Minibinder substitutions against a bacterial VOC domain-containing protein

A phenylalanine on a surface loop is the landmark of this site on the target, a bacterial VOC domain-containing protein. Around it lie further loops and strands bearing aromatic and charged side chains. All structures and binding effects here are predictions from modelled interfaces, not measurements.

Target sequence: MNGQVTYFELPSTDIDATQQFWGSLFGWKFNEGNFPGYSMIQGSEPMGGSPHDDATRHPRIYFAVDDIAAAVSRVRELGGTAEDPVTIPSGLFAHCKDDQGVEFSLSQQA

Starting binder, 78 residues: GNEIEFSDGSEVTITKEELEEILEKLKKLTTAPSMNRRIERLLENDDDDFEKGIDFIQFLLRRQGAKLVEEIVKEVLQ

Predicted complex (target, then binder):
Amino acid sequence: MNGQVTYFELPSTDIDATQQFWGSLFGWKFNEGNFPGYSMIQGSEPMGGSPHDDATRHPRIYFAVDDIAAAVSRVRELGGTAEDPVTIPSGLFAHCKDDQGVEFSLSQQA
Amino acid sequence: GNEIEFSDGSEVTITKEELEEILEKLKKLTTAPSMNRRIERLLENDDDDFEKGIDFIQFLLRRQGAKLVEEIVKEVLQ
Repeated sequence: MNGQVTYFELPSTDIDATQQFWGSLFGWKFNEGNFPGYSMIQGSEPMGGSPHDDATRHPRIYFAVDDIAAAVSRVRELGGTAEDPVTIPSGLFAHCKDDQGVEFSLSQQA
Repeated sequence: GNEIEFSDGSEVTITKEELEEILEKLKKLTTAPSMNRRIERLLENDDDDFEKGIDFIQFLLRRQGAKLVEEIVKEVLQ
């Protein structure tokens, strides 16, 4: 089971303001990809994204796992919560909370 | 409302069943897990979530790259 941070998101309610703030701070660029309403972040390491029109006010953090089904079971065993993994073109993902309600996500590369 | 506006100003009326089909197709195409989760929540809907789904589609149609979404809406409405 891995545990490296492999991706992050910075939710945005005003993508121009988001681009100005983070571009001024770190020189990052925000580019809307093929799917509308989401910008990819260039210049960060690891890669990140910025969902538009998203009222969440904290970053989302994605931890890599080698076996997402096993990891989801382990999260639940440890007293956390986990949604069932979903498959999208970029891989498998599961939204979780630890046993105190701290939100995080698991990712398994496709 | 149950209407959406395309980039050329034309409007169409969307039924609940058509909205669900549009959302299912979009869910399969997103590469962003947060967008996938947002669409899943709209699909778990009750009657109040119909307008939220319409608003979400309208939001996407107003973004750069909206052609993908326009194509999907038109495909479902055929």

Substitutions are always in the binder, and the residues they contact belong to the target. Each mutant is compared with the parent sequence, meaning the best design so far.

1. Ala32Glu changes a loop residue that rests against target Tyr38. In models of the complex, the mutant binds about as favorably as the parent sequence. Glu32 keeps the Tyr38 contact but finds no partner for its charge, which may be why the longer side chain adds little. It is not kept.

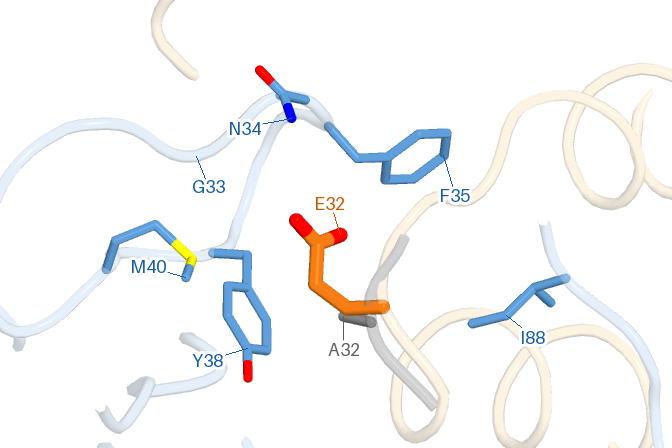
Ala32Glu near target Asn34, Phe35 and Tyr38, with the old side chain gray, the new one orange and target residues blue. The close-ups each come from a single predicted structure, whose polar contacts are dashed; some don't hold up in repeat predictions, and the text doesn't count them.

2. Lys28Phe replaces a helix 1 residue that only grazes target Pro89. The predicted interaction is essentially undisturbed. The ring also just brushes Pro89, so it probably has too little surface to cover, and Lys28 stays.

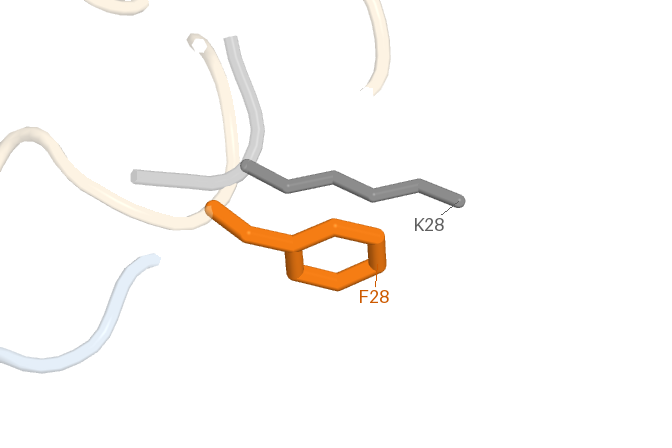
Lys28Phe, with no target residue near enough to draw.

3. Arg63Tyr alters the loop after helix 2, where the arginine lies against target Pro36 and Gly37. The mutant roughly ties with the parent sequence on predicted affinity. Tyr63 retains both contacts and also packs against and hydrogen bonds to target His52. The added bond brings no clear benefit, and the parent sequence stands.

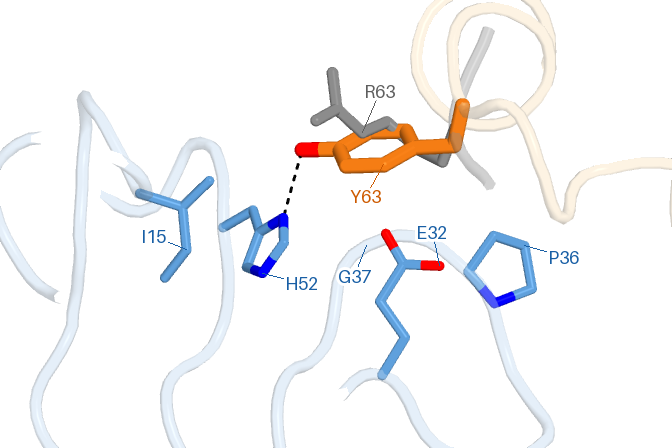
Arg63Tyr beside target Pro36, Gly37 and His52.

4. Lys28Ile and Thr30Phe change the lysine at the edge of target Pro89 and a loop threonine that touches target Phe35. The modelled interface is likely worse than that of the parent sequence, and the mutant is dropped. No reliable bound arrangement emerges. A bulky ring at position 30 may crowd Phe35, but the two substitutions cannot be separated.

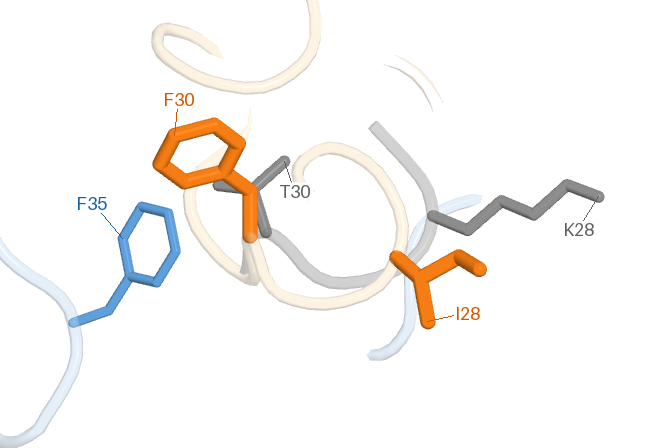
Lys28Ile and Thr30Phe, shown with target Phe35.

5. Thr31Asp affects a loop residue that contacts target Pro89 and hydrogen bonds through its backbone to target Ser90. The target is predicted to be bound better than by the parent sequence. Asp31 packs against both residues and hydrogen bonds to the backbone and side chain of Ser90. A short carboxylate seems well placed to accept bonds from this loop. The mutant becomes the parent sequence.

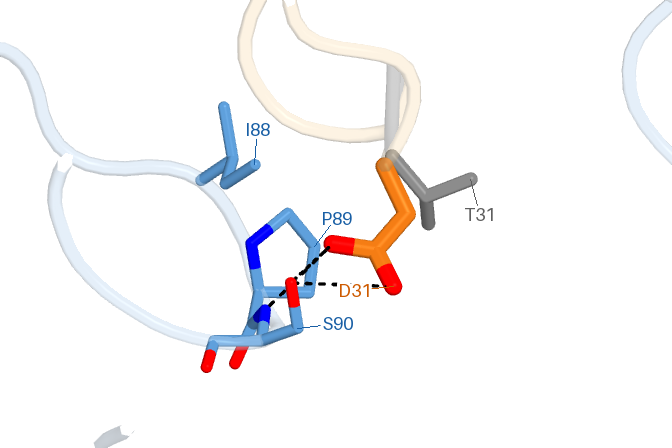
Thr31Asp beside target Ile88, Pro89 and Ser90.

6. Arg63Glu reverses the charge of the residue lying on target Pro36 and Gly37. The mutant shows better predicted binding and is carried forward. Glu63 holds those contacts and adds packing and a hydrogen bond with target His52. Tyrosine reached His52 too, without a gain, so the bond alone is an incomplete explanation; a negative charge may be the better match for the histidine.

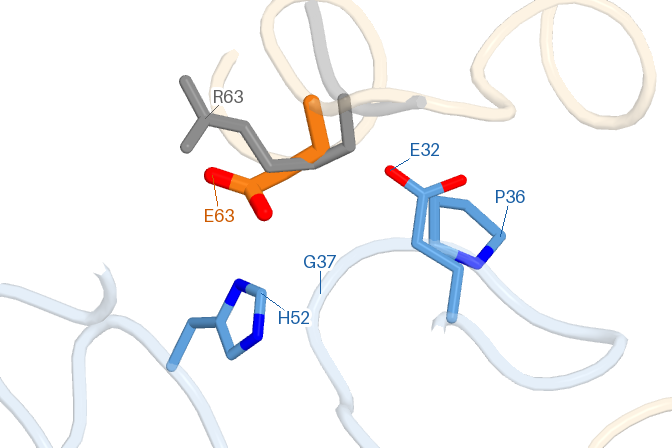
Arg63Glu with target Glu32, Pro36, Gly37 and His52.

7. Arg37Tyr replaces a helix 2 residue that forms a salt bridge with target Glu83 and leans on target His95. The modelled mutant binds about as favorably as the parent sequence. Tyr37 hydrogen bonds to Glu83 and packs against Glu83, Phe93 and His95. Broader packing plausibly offsets the lost ion pair, and the parent sequence is unchanged.

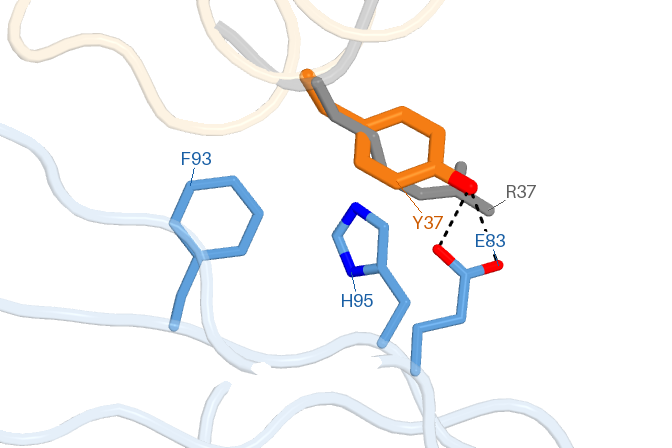
Arg37Tyr against target Glu83, Phe93 and His95.

8. Met35Ile, Arg37Tyr and Gln64Asn come together. In helix 2, Met35 touches target Phe35 and Gly37, while Arg37 meets Glu83 and His95; Gln64, in the following loop, touches target Glu32. The predicted interaction is reinforced, and all three are kept. Ile35 sits against target Phe35 and Tyr38, Tyr37 repeats its contacts from mutant 7, and Asn64 adds a hydrogen bond to Glu32. Elsewhere, binder Ser34 bonds to target Arg60 and binder Leu68 reaches Phe35. Since Arg37Tyr alone was neutral, the gain probably needs at least one of the other substitutions.

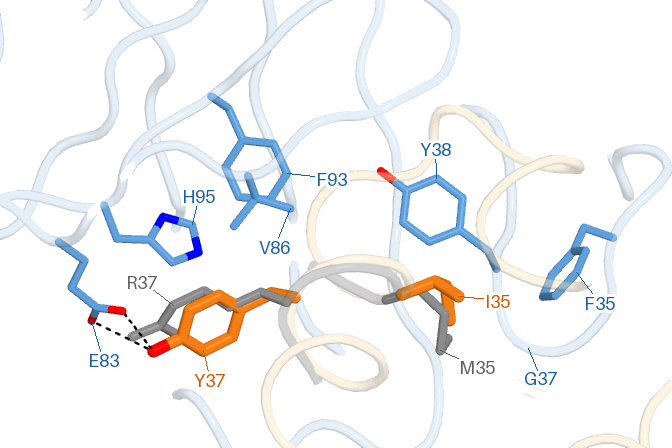
Met35Ile and Arg37Tyr with target Phe35, Tyr38, Glu83, Phe93 and His95.

9. Arg41Lys exchanges basic residues at a helix 2 position with no consistent target contact. Predicted affinity is about level with the parent sequence. Lys41 forms a salt bridge with target Glu83, but exposed ion pairs compete with water and often contribute little, which may apply here. Arg41 stays.

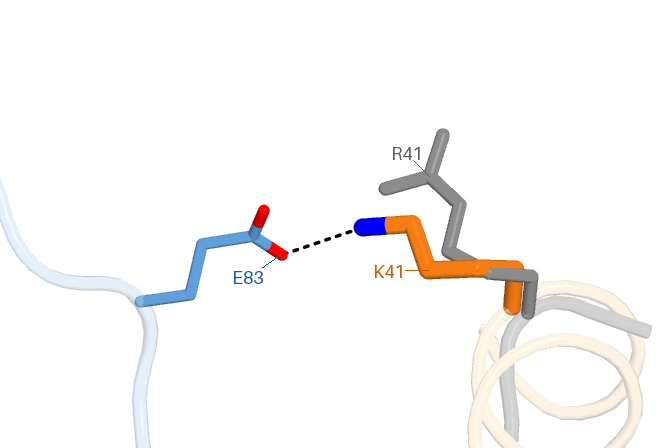
Arg41Lys near target Glu83.

10. Ile14Leu changes a loop residue that makes no lasting contact with the target. The modelled interface is likely as good as that of the parent sequence. Leu14 also stays clear of the target, consistent with a conservative change outside the interface, and is not adopted.

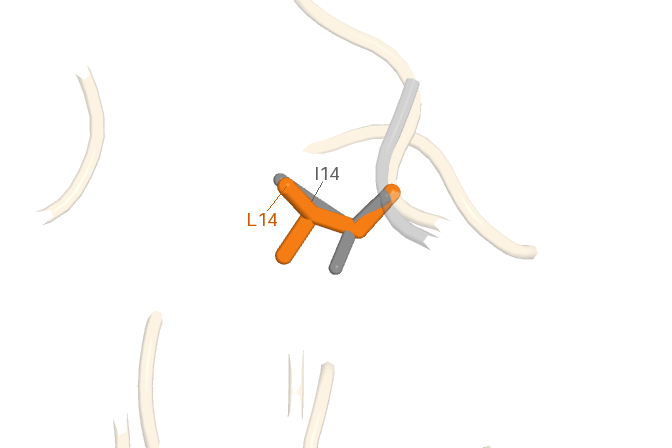
Ile14Leu, with no target residue within drawing range.

11. Glu3Pro falls in the first binder strand, where the glutamate has no stable target partner. The target is expected to be bound about as well as by the parent sequence. Pro3 gains no partner either. Proline can disrupt strands, but seems tolerated this near the chain end. Glu3 is retained.

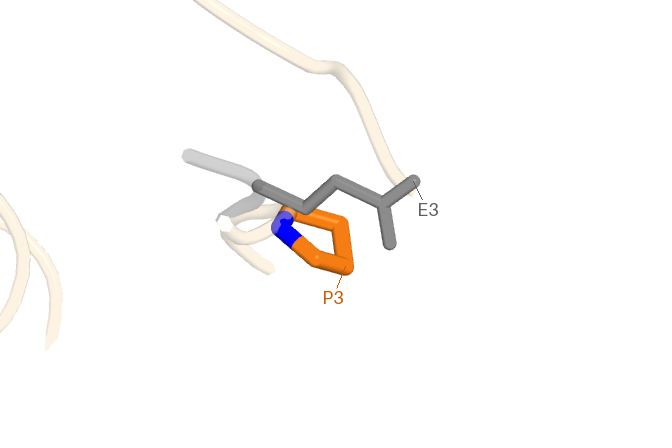
Glu3Pro, with no target residue close enough to show.

12. Leu29Ile, Glu63Arg and Leu68Arg change two leucines that touch target Phe35, from helices 1 and 3, and the glutamate spanning target Pro36, Gly37 and His52. The mutant shows far poorer predicted binding and is discarded. Ile29 still meets Phe35, but Arg68 loses it, and Arg63 keeps only Pro36. Undoing the favorable substitution of mutant 6 probably costs something, as may putting a charge in place of nonpolar cover for Phe35. Their shares are unknown.

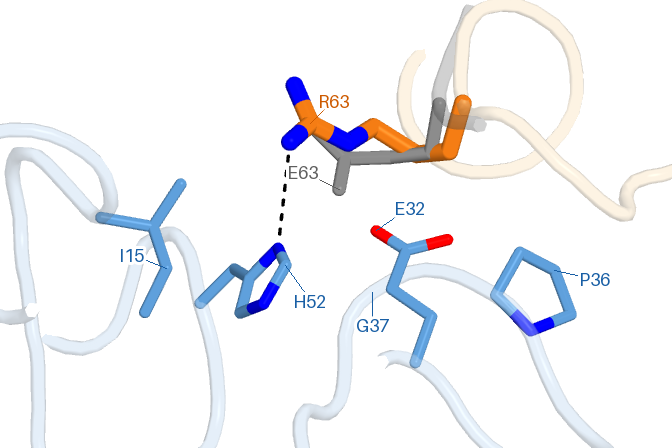
Glu63Arg with target Pro36, Gly37 and His52.

13. Glu40His and Asp46Ile replace two acids in helix 2; Glu40 touches target Val86, and Asp46 has no regular target contact. In the models, this mutant binds more favorably and becomes the parent sequence. His40 remains on Val86, and Ile46 still has no steady partner. Binder Tyr37 now reaches Val86 too, and binder Lys27 hydrogen bonds to the backbone of target Thr87. Shedding negative charge may help against this acidic target, though neither substitution is tested alone.

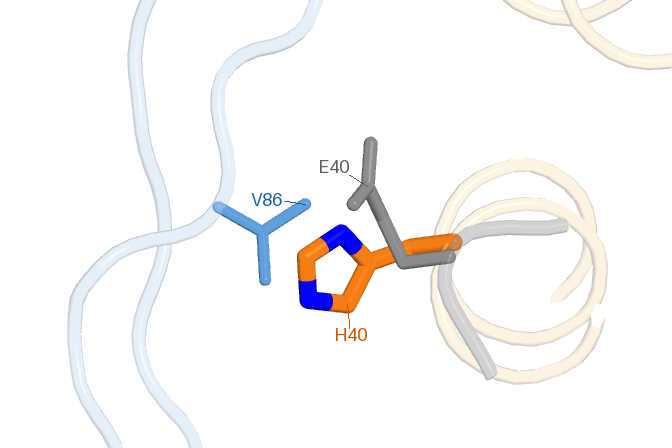
Glu40His beside target Val86.

14. Lys28Arg, Phe59Met and Leu68Tyr alter the lysine skimming target Pro89, a helix 2 ring lying across target Gly37, His52 and Asp53, and a leucine on target Phe35. The predicted interaction is undermined, so the parent sequence stands. Arg28 remains marginal, while Tyr68 touches Phe35 and Pro36 and bonds to the backbone of target Asn34. Met59 retains only Asp53, and binder Arg38 loses its salt bridge to that residue. Losing the flat ring is a plausible cause, although it is not isolated.

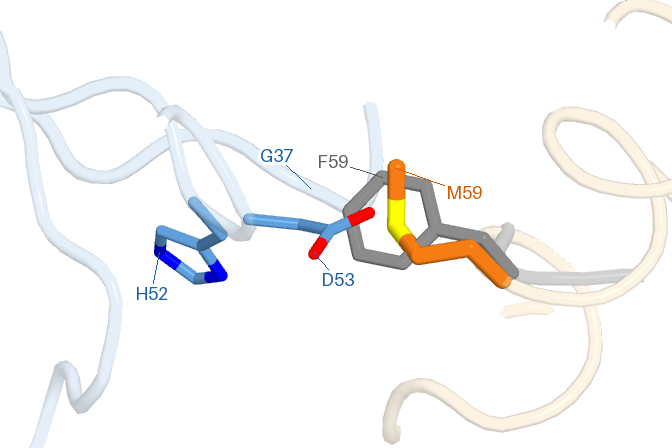
Phe59Met with target Gly37, His52 and Asp53.

15. Asp31Glu, Tyr37Arg and Leu60Met change the aspartate at target Pro89 and Ser90, the tyrosine covering target Glu83, Val86, Phe93 and His95, and a helix 2 leucine on target Phe35 and Pro36. The mutant loses on predicted affinity and is set aside. Glu31 keeps the hydrogen bonds but no longer packs against Ser90. Arg37 regains the Glu83 salt bridge while giving up Val86 and Phe93, and Met60 matches the leucine's contacts. Looser packing may explain the decline, with no single substitution clearly responsible.

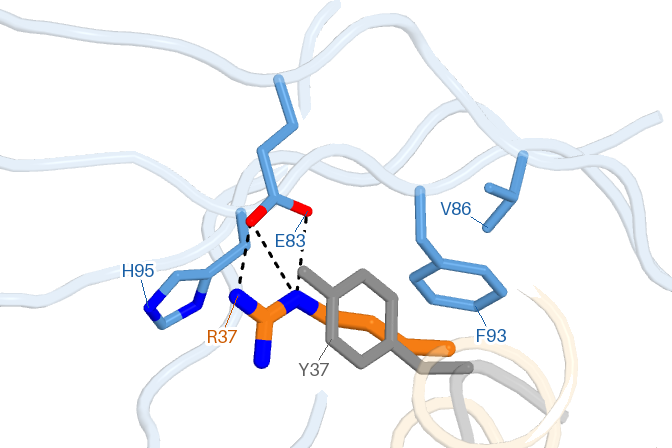
Tyr37Arg with target Glu83, Val86, Phe93 and His95.

16. Leu26Lys, Leu29Trp and Ile39Asn replace two helix 1 leucines that press on target Phe35 and a helix 2 isoleucine that just reaches it. The modelled interface is likely far worse than that of the parent sequence, and none is kept. The models settle on no dependable complex. Together, a charge, a large ring and a polar amide probably spoil the nonpolar pocket for Phe35, and may disturb the binder's own core.

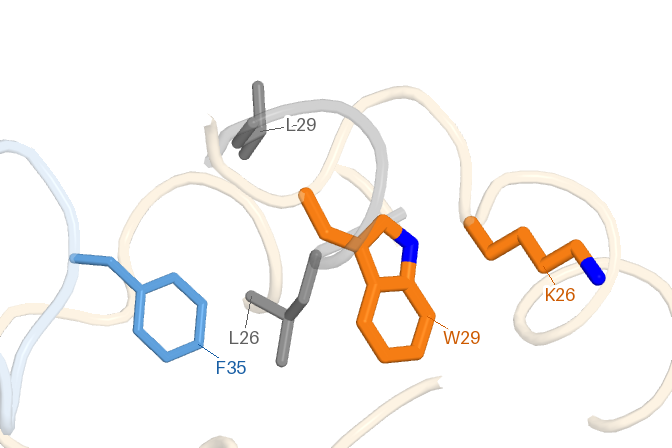
Leu26Lys and Leu29Trp, shown with target Phe35.

17. Ser34Ala removes a hydroxyl from helix 2, where the serine hydrogen bonds to target Glu9 and Arg60 and touches Pro51. The target is predicted to be bound about as well as by the parent sequence. Ala34 loses the side-chain bonds but keeps a backbone bond to Glu9 and the Pro51 contact, suggesting that the hydroxyl adds little overall. Ser34 stays.

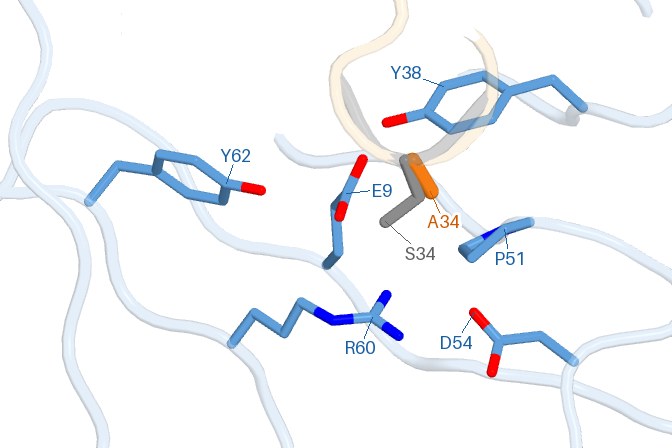
Ser34Ala with target Glu9, Pro51 and Arg60.

The best design is mutant 13, which carries Thr31Asp, Met35Ile, Arg37Tyr, Glu40His, Asp46Ile, Arg63Glu and Gln64Asn. It is predicted to bind far better than the starting binder, and its interface is modelled with confidence.

Final sequence: GNEIEFSDGSEVTITKEELEEILEKLKKLTDAPSINYRIHRLLENIDDDFEKGIDFIQFLLRENGAKLVEEIVKEVLQ

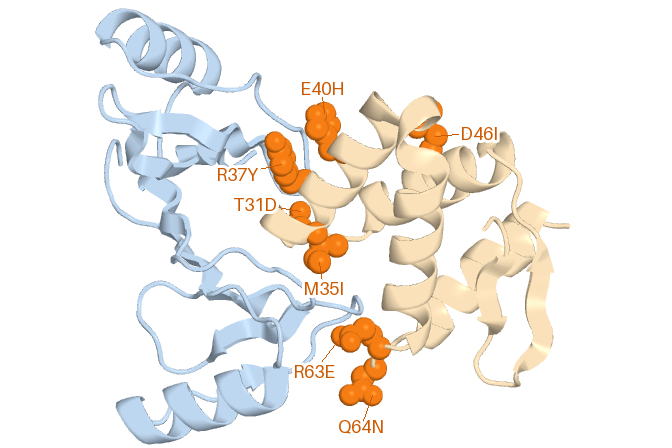
The final complex, with the target pale blue, the binder pale orange and side chains that differ from the start as orange spheres.

The predictions favor a snug, largely aliphatic pocket around target Phe35 and Pro36, formed by binder Leu26, Leu29, Thr30, Ile35, Leu60, Leu68 and Val69. Acidic side chains suit two flanking positions, and these are the gains traced to single substitutions: Asp31 at target Ser90 and Glu63 at target His52.

The favored design also sets binder Pro33 against target Tyr7, Tyr62 and Phe93, the ring of Phe59 across Gly37, His52 and Asp53, and Arg38 in a salt bridge with Asp53. Binder Tyr37 and His40 cover the Val86 region and Asn64 bonds to target Glu32, although these three earn their places only in combinations. Serine or alanine serves at binder position 34, while the changes at 3, 14, 32 and 41 make little difference.

The predictions argue against arginine in place of binder Glu63 and, on evidence from combined substitutions, against removing the Phe59 ring or putting charged or bulky residues into the pocket for target Phe35. An extra hydrogen bond or salt bridge is not enough by itself; the modelled target favors polar contacts that come with close packing and a suitable charge.